# Refining an antibody against a YhcH/YjgK/YiaL family protein

The target is a YhcH/YjgK/YiaL family protein from *Pygmaiobacter massiliensis*. Its site is a surface of strands bordered by loops and a short helical stretch, and the binder is an antibody Fv.

Target sequence: MILDNIAHRDSYRQMADLTQVLEYMAEQTVQTMPEAPMQLREGEVFVNPARFTTKPLEECRFELHRNFADVHYILEGSETIIVADIAETTETTPYNQTQDISFATCTKGVVCTLYPGDFLVCFPQDAHRVGIMQNAPAPVKKLIGKIKM

Starting binder: VH: QVQLVQSGGEVKKPGASVKVSCKASGYTFRVYDLSWVRQAPGQGLEWMGWIDPFEDETNYEQKFQGRVTMTTDTSTGTAYMELRSLTSDDTAVYYCARDDTDDGTFTYFYDIYVWGQGTTVTVSS VL: DIQLTQSPDSLAVSLGERATINCKSSQSVINPFTWQFNVAWYQQKPGQPPKLLIYWIDFQASGVPDRFSGSGSGTDFTLTISSLQAEDVAVYYCQQDYRRSLTFGGGTKVDIK

Predicted structure:
């Protein structure tokens, strides 16, 4: 996994697809946030908008992707994401190939709290429990980059 | 366990109003929208609207605009749907449902999973 | 506004045979990684609320038997019951989400032949 701030995006210039996602994200504000998925390279590199209310930990699930890495980037609000190695997880659903997702449980993980400008890269080995509140449920506006592996 | 328990059936006259309650339990009430769906006898499902208890925001289907009011009481975890100016065409079973169709990505969405038991409203002269 | 057209209105299928229910949307779903449209399928038995079977086109809900599957793309979506059982006699509805407004199909009644 990679946890960093958009201001340091130049440190990742050797990773072409990640750089493309981060440069797009750096250009966005809450007012310019897309209404629908933005294709940067059709079906291979794209950015999904997300607007949701954060939830208590027990209502959030670990998710796994096999074919894409995630880039989570906060525009407004805050979100806690717990990251665990896939080897430490127990899958609770079959892998869905169309949606590139399965869900899992895990008792371990690294707690990452993201504020506006922060980004978190989750590779296929990085199971991630998303949508977790800080102290109380609160709205979040974010971008989720998808990079085909 | 997540549950939605609705108020009992009602018989109304044309021109009256009805207010159906939906008591939620087993989850954090404010973080999920609630949809109302009705079903007339022998007919299909008809979405009426949703309420967001966090933002105190509503979205009503155009057919019901001006006749429906959806509210919540977050202290009791209860949602309400009031339908005014009733006609015989409003005779139906009314369901509340926890609506997980928020404006997120696939990651945060899974559809309407939890339904109330339904409330029968009969409108007859 | 989205319109959902289900076909057939009713069908009768022998026990153990395949049942196929179609749902056609007035607007296309372009990419399975987009969230613009969430297509779901519900089962409803008399006197009961609807029960979720399939969401996100082909994702099976918890506790739903393996014989239920969803498929489709664009404007055309299908619910398949691979081997009909007696307990599958019900009305089936498709549902789509567009701009936070929900639309249900007209329903398909499934009976045993």
């Amino acid at each position: 996994m990679i946890l960093d701030n958009i201001a340091h995006r130049d440190s990742y210039r050797q990773m072409a697809d990640l750089t493309q996602v981060l440069e797009y994200m750096a250009e966005q504000t809450v007012q310019t946030m897309p209404e629908a998925p933005m294709q940067l390279r059709e079906g291979e590199v794209f950015v999904n908008p997300a607007r949701f209310t954060t939830k208590p930990l027990e209502e959030c699930r670990f998710e796994l992707h096999r074919n894409f890495a995630d880039v989570h980037y906060i525009l407004e609000g805050s979100e806690t994401i717990i990251v665990a190695d896939i080897a430490e997880t127990t899958e609770t659903t079959p892998y869905n190939q169309t949606q590139d997702i399965s869900f899992a449980t895990c008792t371990k993980g690294v707690v990452c709290t993201l504020y506006p400008g922060d980004f978190l890269v989750c590779f296929p080995q990085d199971a991630h429990r998303v949508g977790i509140m800080q102290n109380a449920p609160a709205p979040v506006k974010k971008l989720i980059g998808k990079i085909k592996m | 366990q997540v549950q939605l328990v609705q108020s009992g059936g009602e018989v109304k006259k044309p021109g009256a109003s009805v207010k159906v309650s939906c008591k939620a339990s087993g989850y954090t009430f404010r973080v999920y929208d609630l949809s109302w769906v009705r079903q007339a006898p022998g007919q299909g499902l008809e979405w009426m609207g949703w309420i967001d208890p966090f933002e105190d925001e509503t979205n009503y289907e155009q057919k019901f605009q001006g006749r429906v009011t959806m509210t919540t009481d977050t202290s009791t975890g209860t949602a309400y749907m009031e339908l005014r100016s009733l006609t015989s065409d409003d005779t139906a079973v009314y369901y509340c449902a926890r609506d997980d169709t928020d404006d997120g990505t696939f990651t945060y969405f899974y559809d309407i999973y939890v339904w109330g038991q339904g409330t029968t409203v009969t409108v007859s002269s | 506004d989205i319109q959902l057209t289900q076909s057939p209105d009713s069908l009768a299928v022998s026990l153990g045979e395949r049942a196929t229910i179609n749902c056609k949307s007035s607007q296309s779903v372009i990419n399975p990684f987009t969230w613009q449209f969430n297509v779901a399928w519900y089962q409803q038995k008399p006197g009961q609320p609807p029960k979720l079977l399939i969401y996100w086109i082909d994702f099976q809900a918890s506790g739903v038997p393996d014989r239920f599957s969803g498929s489709g793309s664009g404007t055309d979506f299908t619910l398949t019951i691979s081997s009909l059982q007696a307990e599958d006699v019900a009305v089936y509805y498709c549902q789509q989400d567009y701009r936070r407004s929900l639309t249900f199909g007209g329903g398909t009644k499934v009976d045993i032949k």

All structures and outcomes here are computed predictions, not laboratory measurements. Binder residues carry H: for the heavy chain or L: for the light chain, and target residues have no prefix. Numbering is sequential along each chain, not by an antibody scheme.

At the start, CDR-H1 and CDR-H2 cover T53, K55, E59 and P137, while CDR-H3 lies across the strands. CDR-L1 meets P37 and F46, and CDR-L2 meets the stretch from N96 to F103. Each round is compared with the parent sequence, the best design up to that point.

## CDR-L2 and the central strands

Round 1 makes the replacement F to M at position L:59, where the ring rests against N96, I101 and F103. The variant's predicted affinity for the target increases, and it becomes the parent sequence.

Methionine keeps N96 and I101 and trades F103 for Q99. A flexible chain may suit this partly polar surface better than a rigid ring. Contacts alone do not explain the gain, since H:D100 loses its salt bridge to K55 and H:Y108 its hydrogen bond to E79.

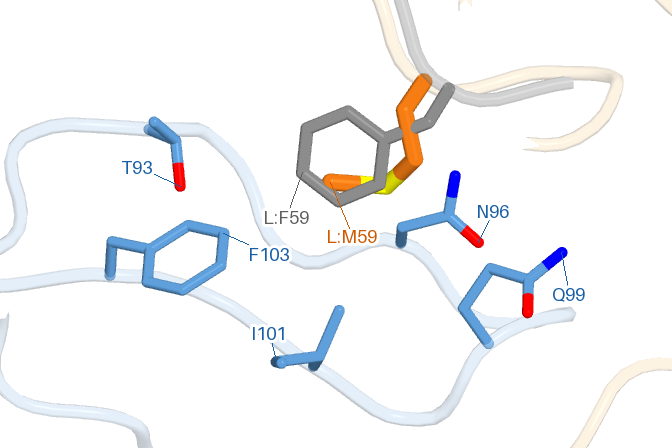
F to M at L:59 near N96, Q99, I101 and F103, with the old side chain gray, the new one orange and target residues blue. Each close-up shows one of several predicted models, with close polar atoms joined by dashes; only those that persist from model to model count as bonds in the text.

Round 2 tries G to R at position H:104, a CDR-H3 glycine that only grazes V130. When you put this arginine into the binder, predicted affinity falls, so the parent sequence stays. Arginine lies against E63, but the binder shifts on the target. The loop may need glycine's small size or backbone freedom here.

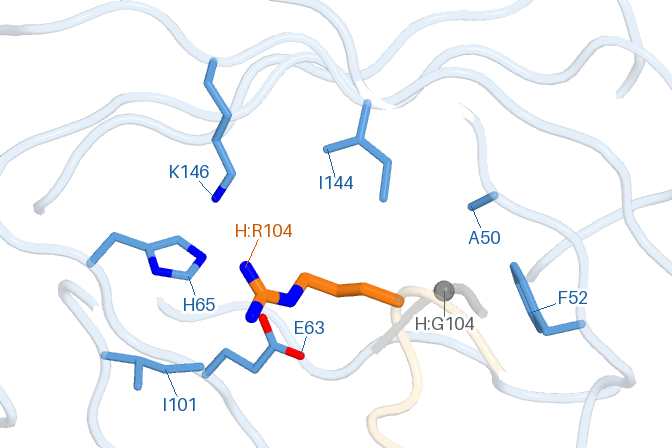
G to R at H:104, with target residues including F52, E63 and H65.

## CDR-H1, CDR-L2 and the polar edges

Round 3 combines V to L at position H:31 with Y to F at position H:108. The valine touches K55 and P137, while the tyrosine now only brushes P49. Relative to the parent sequence, the pair seems to disfavor complex formation in the model, and it is dropped.

Leucine adds P56, and phenylalanine settles against F52, K55 and G131. However, the binder moves and H:T28 loses P56. The new packing may come at the expense of the overall fit, though neither replacement can be singled out.

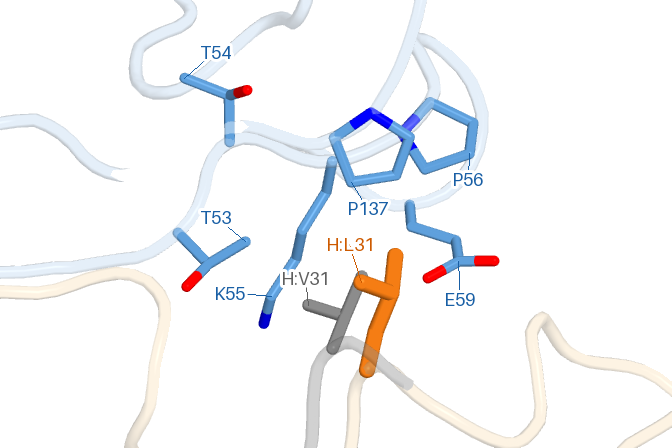
V to L at H:31, with T53, K55, P56 and P137 among the target residues.

Round 4 pairs Y to P at position H:27 with Y to D at position H:32. The first tyrosine skims E59, and the second hydrogen-bonds to it. With both in place, the binder is predicted to bind far more loosely, and the parent sequence stands. No reliable binding arrangement emerges. Proline could distort the loop, and aspartate could repel E59.

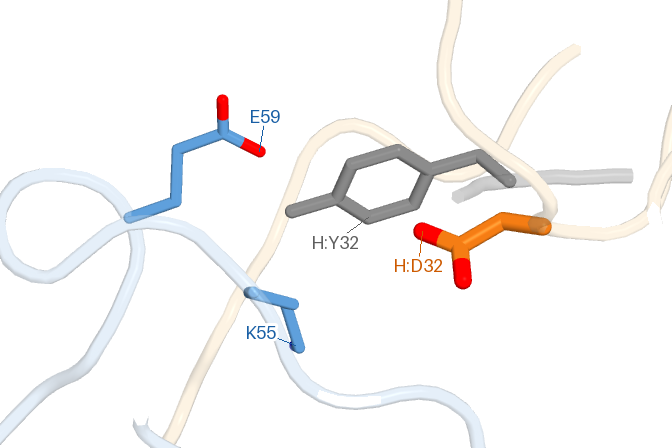
Y to D at H:32 beside K55 and E59, with the variant overlaid on the earlier design's pose.

Round 5 makes D to N at position H:102 and D to Y at position L:58. H:D102 rests on F52, and L:D58 hydrogen-bonds to N96 and T98. Predicted affinity is severely compromised, and neither replacement is kept.

Asparagine only grazes R51 and F52, and tyrosine leans on T98 without the old hydrogen bonds. The binder shifts, and both L:W56 and L:M59 let go of Q99. Disruption of this polar network is a plausible cause, although H:102 may contribute.

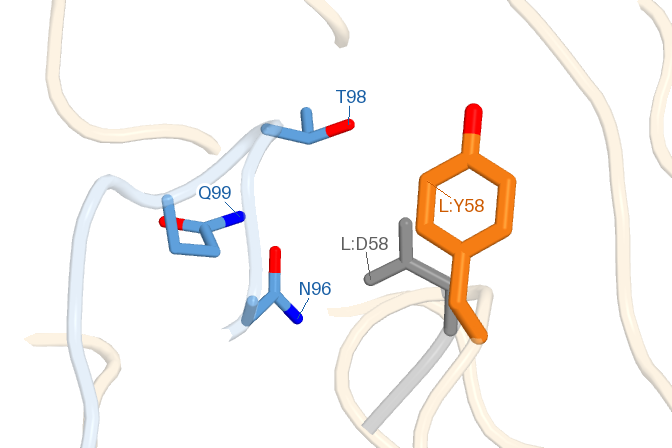
D to Y at L:58, beside N96, T98 and Q99.

Round 6 makes Y to D at position H:32 alone, changing a hydrogen-bond partner of E59. The predicted interaction suffers greatly, and the variant is set aside. Again the model cannot place the binder with confidence, so this replacement is enough to do damage without the proline. Repulsion between aspartate and E59 is a likely reason.

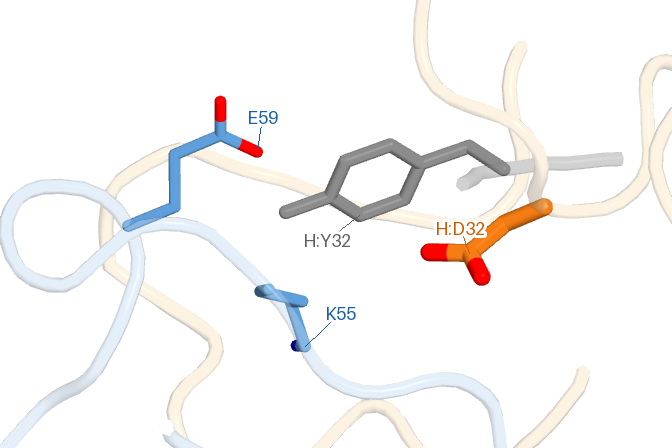
Y to D at H:32, overlaid on the earlier design's pose with K55 and E59.

Round 7 combines Y to G at position H:32, D to Y at position H:103, F to I at position H:106 and F to M at position L:33. In the parent sequence, H:Y32 bonds to E59, and H:D103 pairs backbone to backbone with R51. H:F106 touches I101, and L:F33 touches F46 and F68. The variant's predicted affinity is roughly maintained, and the parent sequence is retained.

Glycine and methionine make no lasting contact, and tyrosine brushes A50 and R51. Isoleucine meets Q99, while L:W35 picks up E35. Gains and losses may cancel, but the tolerance of glycine at H:32 suggests that aspartate's charge matters more than the missing ring.

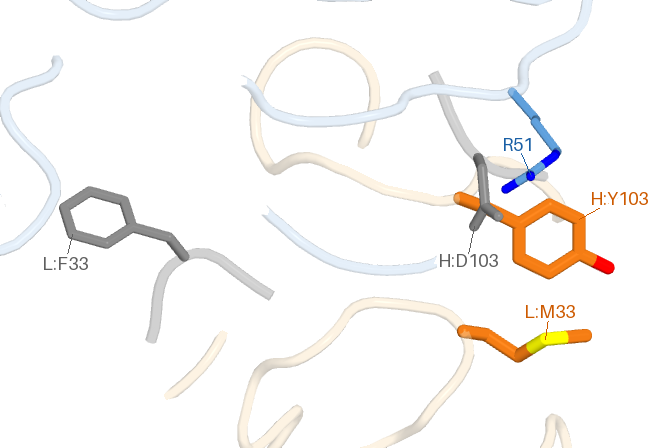
F to M at L:33 and D to Y at H:103, with R51 drawn and the old binder overlaid on the new pose.

Round 8 tries D to Q at position L:58, the aspartate bonded to N96 and T98. With glutamine there, predicted affinity falls sharply, and the replacement is discarded. The model finds no dependable complex. Glutamine can form hydrogen bonds, but it is longer and uncharged, so this loop probably needs aspartate's reach, its charge or both.

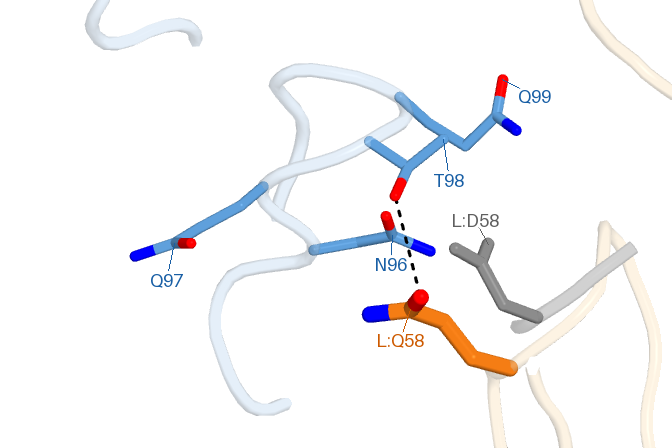
D to Q at L:58, beside N96, Q97, T98 and Q99.

## The rim around T53 and P137

Round 9 joins V to S at position H:31 with W to G at position L:35. The valine sits against K55 and P137, and the tryptophan lightly touches E35 and P37. Relative to the parent sequence, the pair seems to favor complex formation in the model, and both replacements carry forward.

Serine keeps K55 and hydrogen-bonds to the backbone of T54, while glycine has no stable contact. A small polar side chain may suit the exposed target backbone, and shedding a little-used ring may also help. Their contributions cannot be separated.

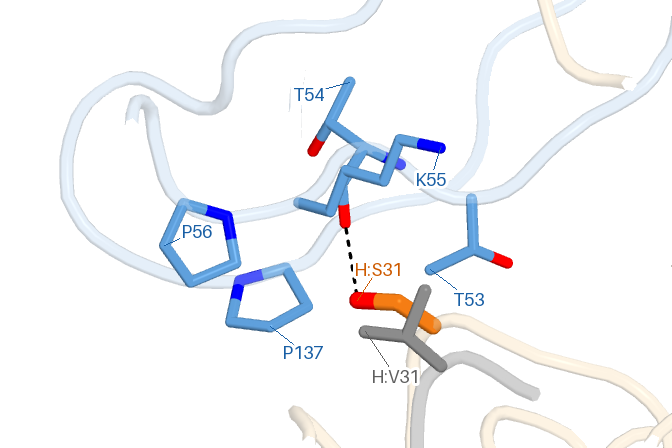
V to S at H:31, beside T53, T54, K55, P56 and P137.

Round 10 makes F to L at position H:54, where the ring covers T53, A138 and P139. Once leucine is in place, the binder is predicted to bind more tightly, giving a new parent sequence. Leucine keeps those partners and adds P137, which H:R30 now also reaches. The smaller, branched side chain probably nestles more closely against this proline-rich patch.

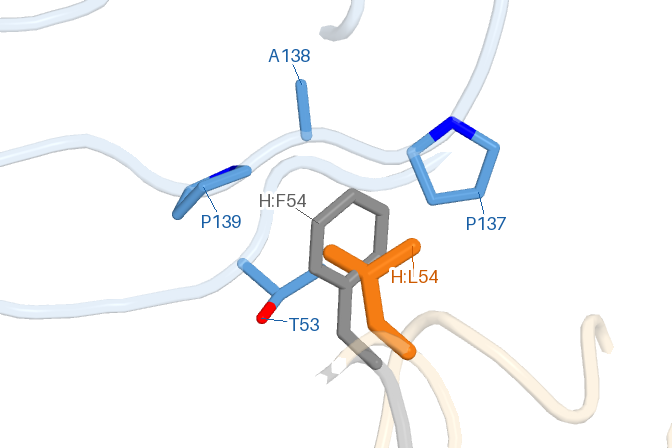
F to L at H:54, against T53, P137, A138 and P139.

## The Q99 loop and the heavy-chain face

Round 11 tries D to Y at position L:58 alone. The aspartate now hydrogen-bonds to N96, T98 and Q99. Predicted affinity is compromised, and aspartate stays.

Tyrosine lies against N96 and T98 without those bonds. L:W56 loses its backbone bond to Q99, and L:M59 loses Q99 and I101. New contacts from H:Y32 to E59 and H:T105 to E63 apparently do not compensate. As with glutamine, a longer, neutral side chain seems ill-suited here.

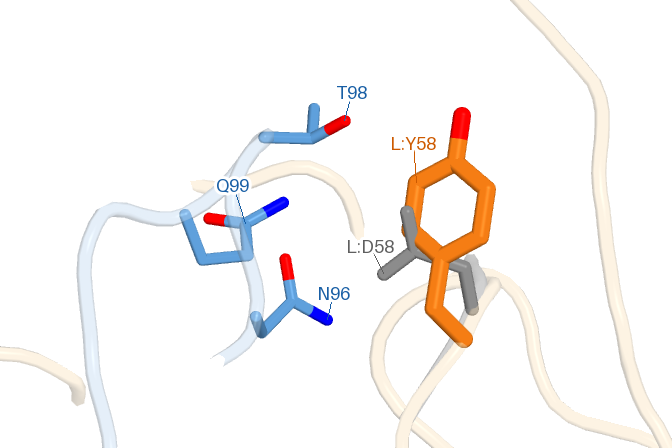
D to Y at L:58, with N96, T98 and Q99.

Round 12 makes T to S at position H:107, which has no consistent target contact in this parent sequence. The predicted interaction is essentially unaffected, and threonine is retained. Serine just reaches A50, so the missing methyl group probably matters little.

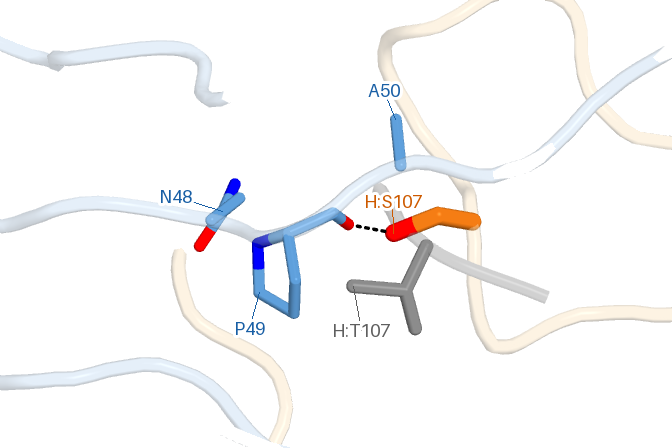
T to S at H:107, near N48, P49 and A50.

Round 13 combines Y to L at position H:27, T to D at position H:28, S to K at position H:31 and Y to I at position H:108. H:Y27 grazes E59, while H:T28 touches P56 and bonds to E59. H:S31 engages T54 and K55, and H:Y108 has no regular partner. The variant's predicted affinity decreases steeply, and all four are dropped.

No trustworthy pose remains to inspect. Aspartate near E59 and lysine near K55 would each bring like charges together, a plausible cause that this round cannot isolate.

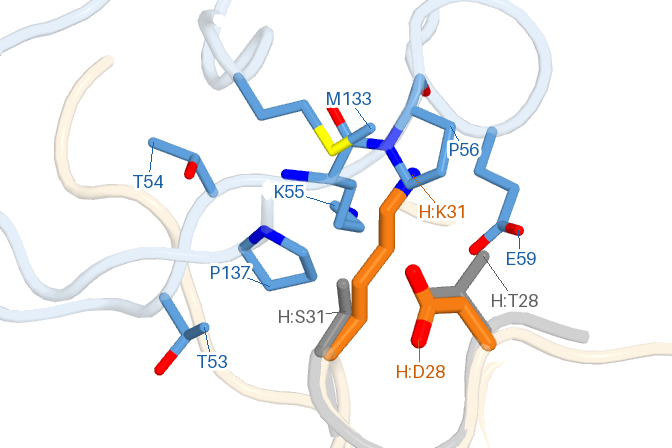
S to K at H:31 and T to D at H:28 near T54, K55, P56 and E59, overlaid on the earlier design's pose.

Round 14 pairs T to S at position H:28 with D to P at position H:103. The threonine touches P56 and bonds to E59 through backbone and side chain, while the aspartate now lacks a steady partner. When you put both into the binder, predicted affinity rises, and this becomes the parent sequence.

Serine keeps P56 and the backbone bond, and proline settles against F52, K55 and G131. The new packing and a stiffer CDR-H3 may outweigh the lost side-chain bond and a lost salt bridge between L:R99 and E35. Neither replacement is tested alone.

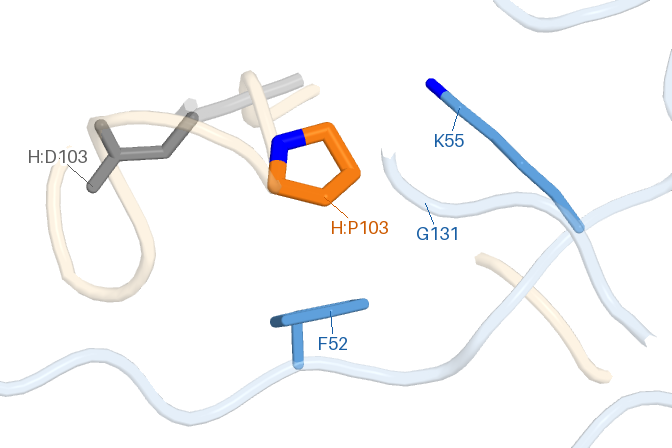
D to P at H:103, against F52, K55 and G131.

## CDR-L1 beside P37

Round 15 makes N to F at position L:31, P to N at position L:32, Q to G at position L:36 and F to Y at position L:37. L:N31 grazes P37, and L:P32 skims E35, A36, P37 and P49. L:Q36 brushes Q99, and L:F37 has no stable contact. Relative to the parent sequence, the set seems to favor complex formation in the model, and it is kept.

The new phenylalanine and asparagine only brush P37, and the asparagine also Q99. Glycine and tyrosine hold no steady contact. Elsewhere, H:E55 gains P139 and L:W56 loses its packing against Q99. These contacts do not explain the gain, which might reflect a change in loop shape.

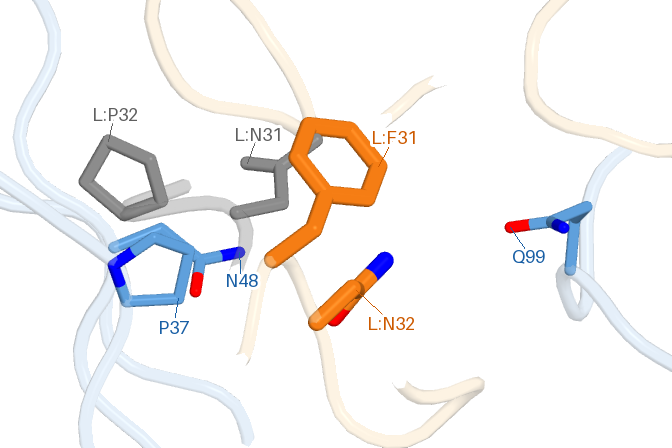
P to N at L:32 and N to F at L:31 near P37, N48 and Q99, with the old binder overlaid on the new pose.

## What this target wants

The best design comes from round 15 and carries the replacements of rounds 1, 9, 10, 14 and 15. It is predicted to bind far better than the starting binder, with a confidently modelled interface.

Final binder: VH: QVQLVQSGGEVKKPGASVKVSCKASGYSFRSYDLSWVRQAPGQGLEWMGWIDPLEDETNYEQKFQGRVTMTTDTSTGTAYMELRSLTSDDTAVYYCARDDTDPGTFTYFYDIYVWGQGTTVTVSS VL: DIQLTQSPDSLAVSLGERATINCKSSQSVIFNFTGGYNVAWYQQKPGQPPKLLIYWIDMQASGVPDRFSGSGSGTDFTLTISSLQAEDVAVYYCQQDYRRSLTFGGGTKVDIK

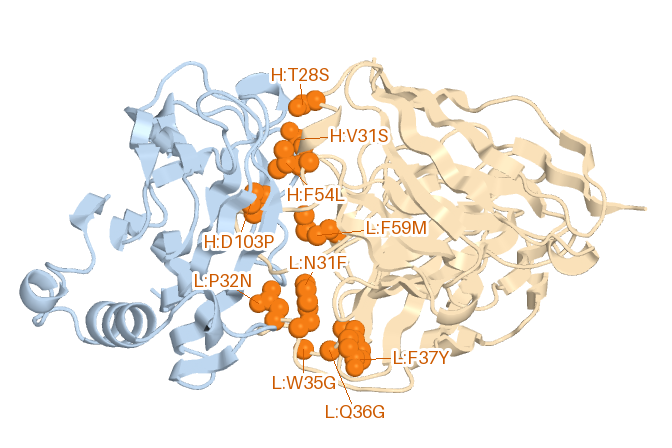
The final complex, with the target pale blue, the binder pale orange and side chains that differ from the start as orange spheres.

The predictions most clearly favor aspartate at L:58, hydrogen-bonded to N96, T98 and Q99, with L:W56 alongside. Two nonpolar contacts favor aliphatic side chains over phenylalanine: methionine at L:59 against I101, and leucine at H:54 against T53 and P137 to P139.

Along T54 to E59, the favored design has small, neutral serines at H:28 and H:31 and keeps H:Y32. Over the strands, H:P103 covers F52, while H:T105, H:T107 and H:Y108 hydrogen-bond to N48, P49, R51 and E63. The serines and proline have support only in combinations, as do the CDR-L1 replacements.

The predictions argue against tyrosine or glutamine at L:58, arginine at H:104 and aspartate at H:32. More tentatively, they discourage placing like charges beside E59 or K55, and adding bulk that displaces the binder.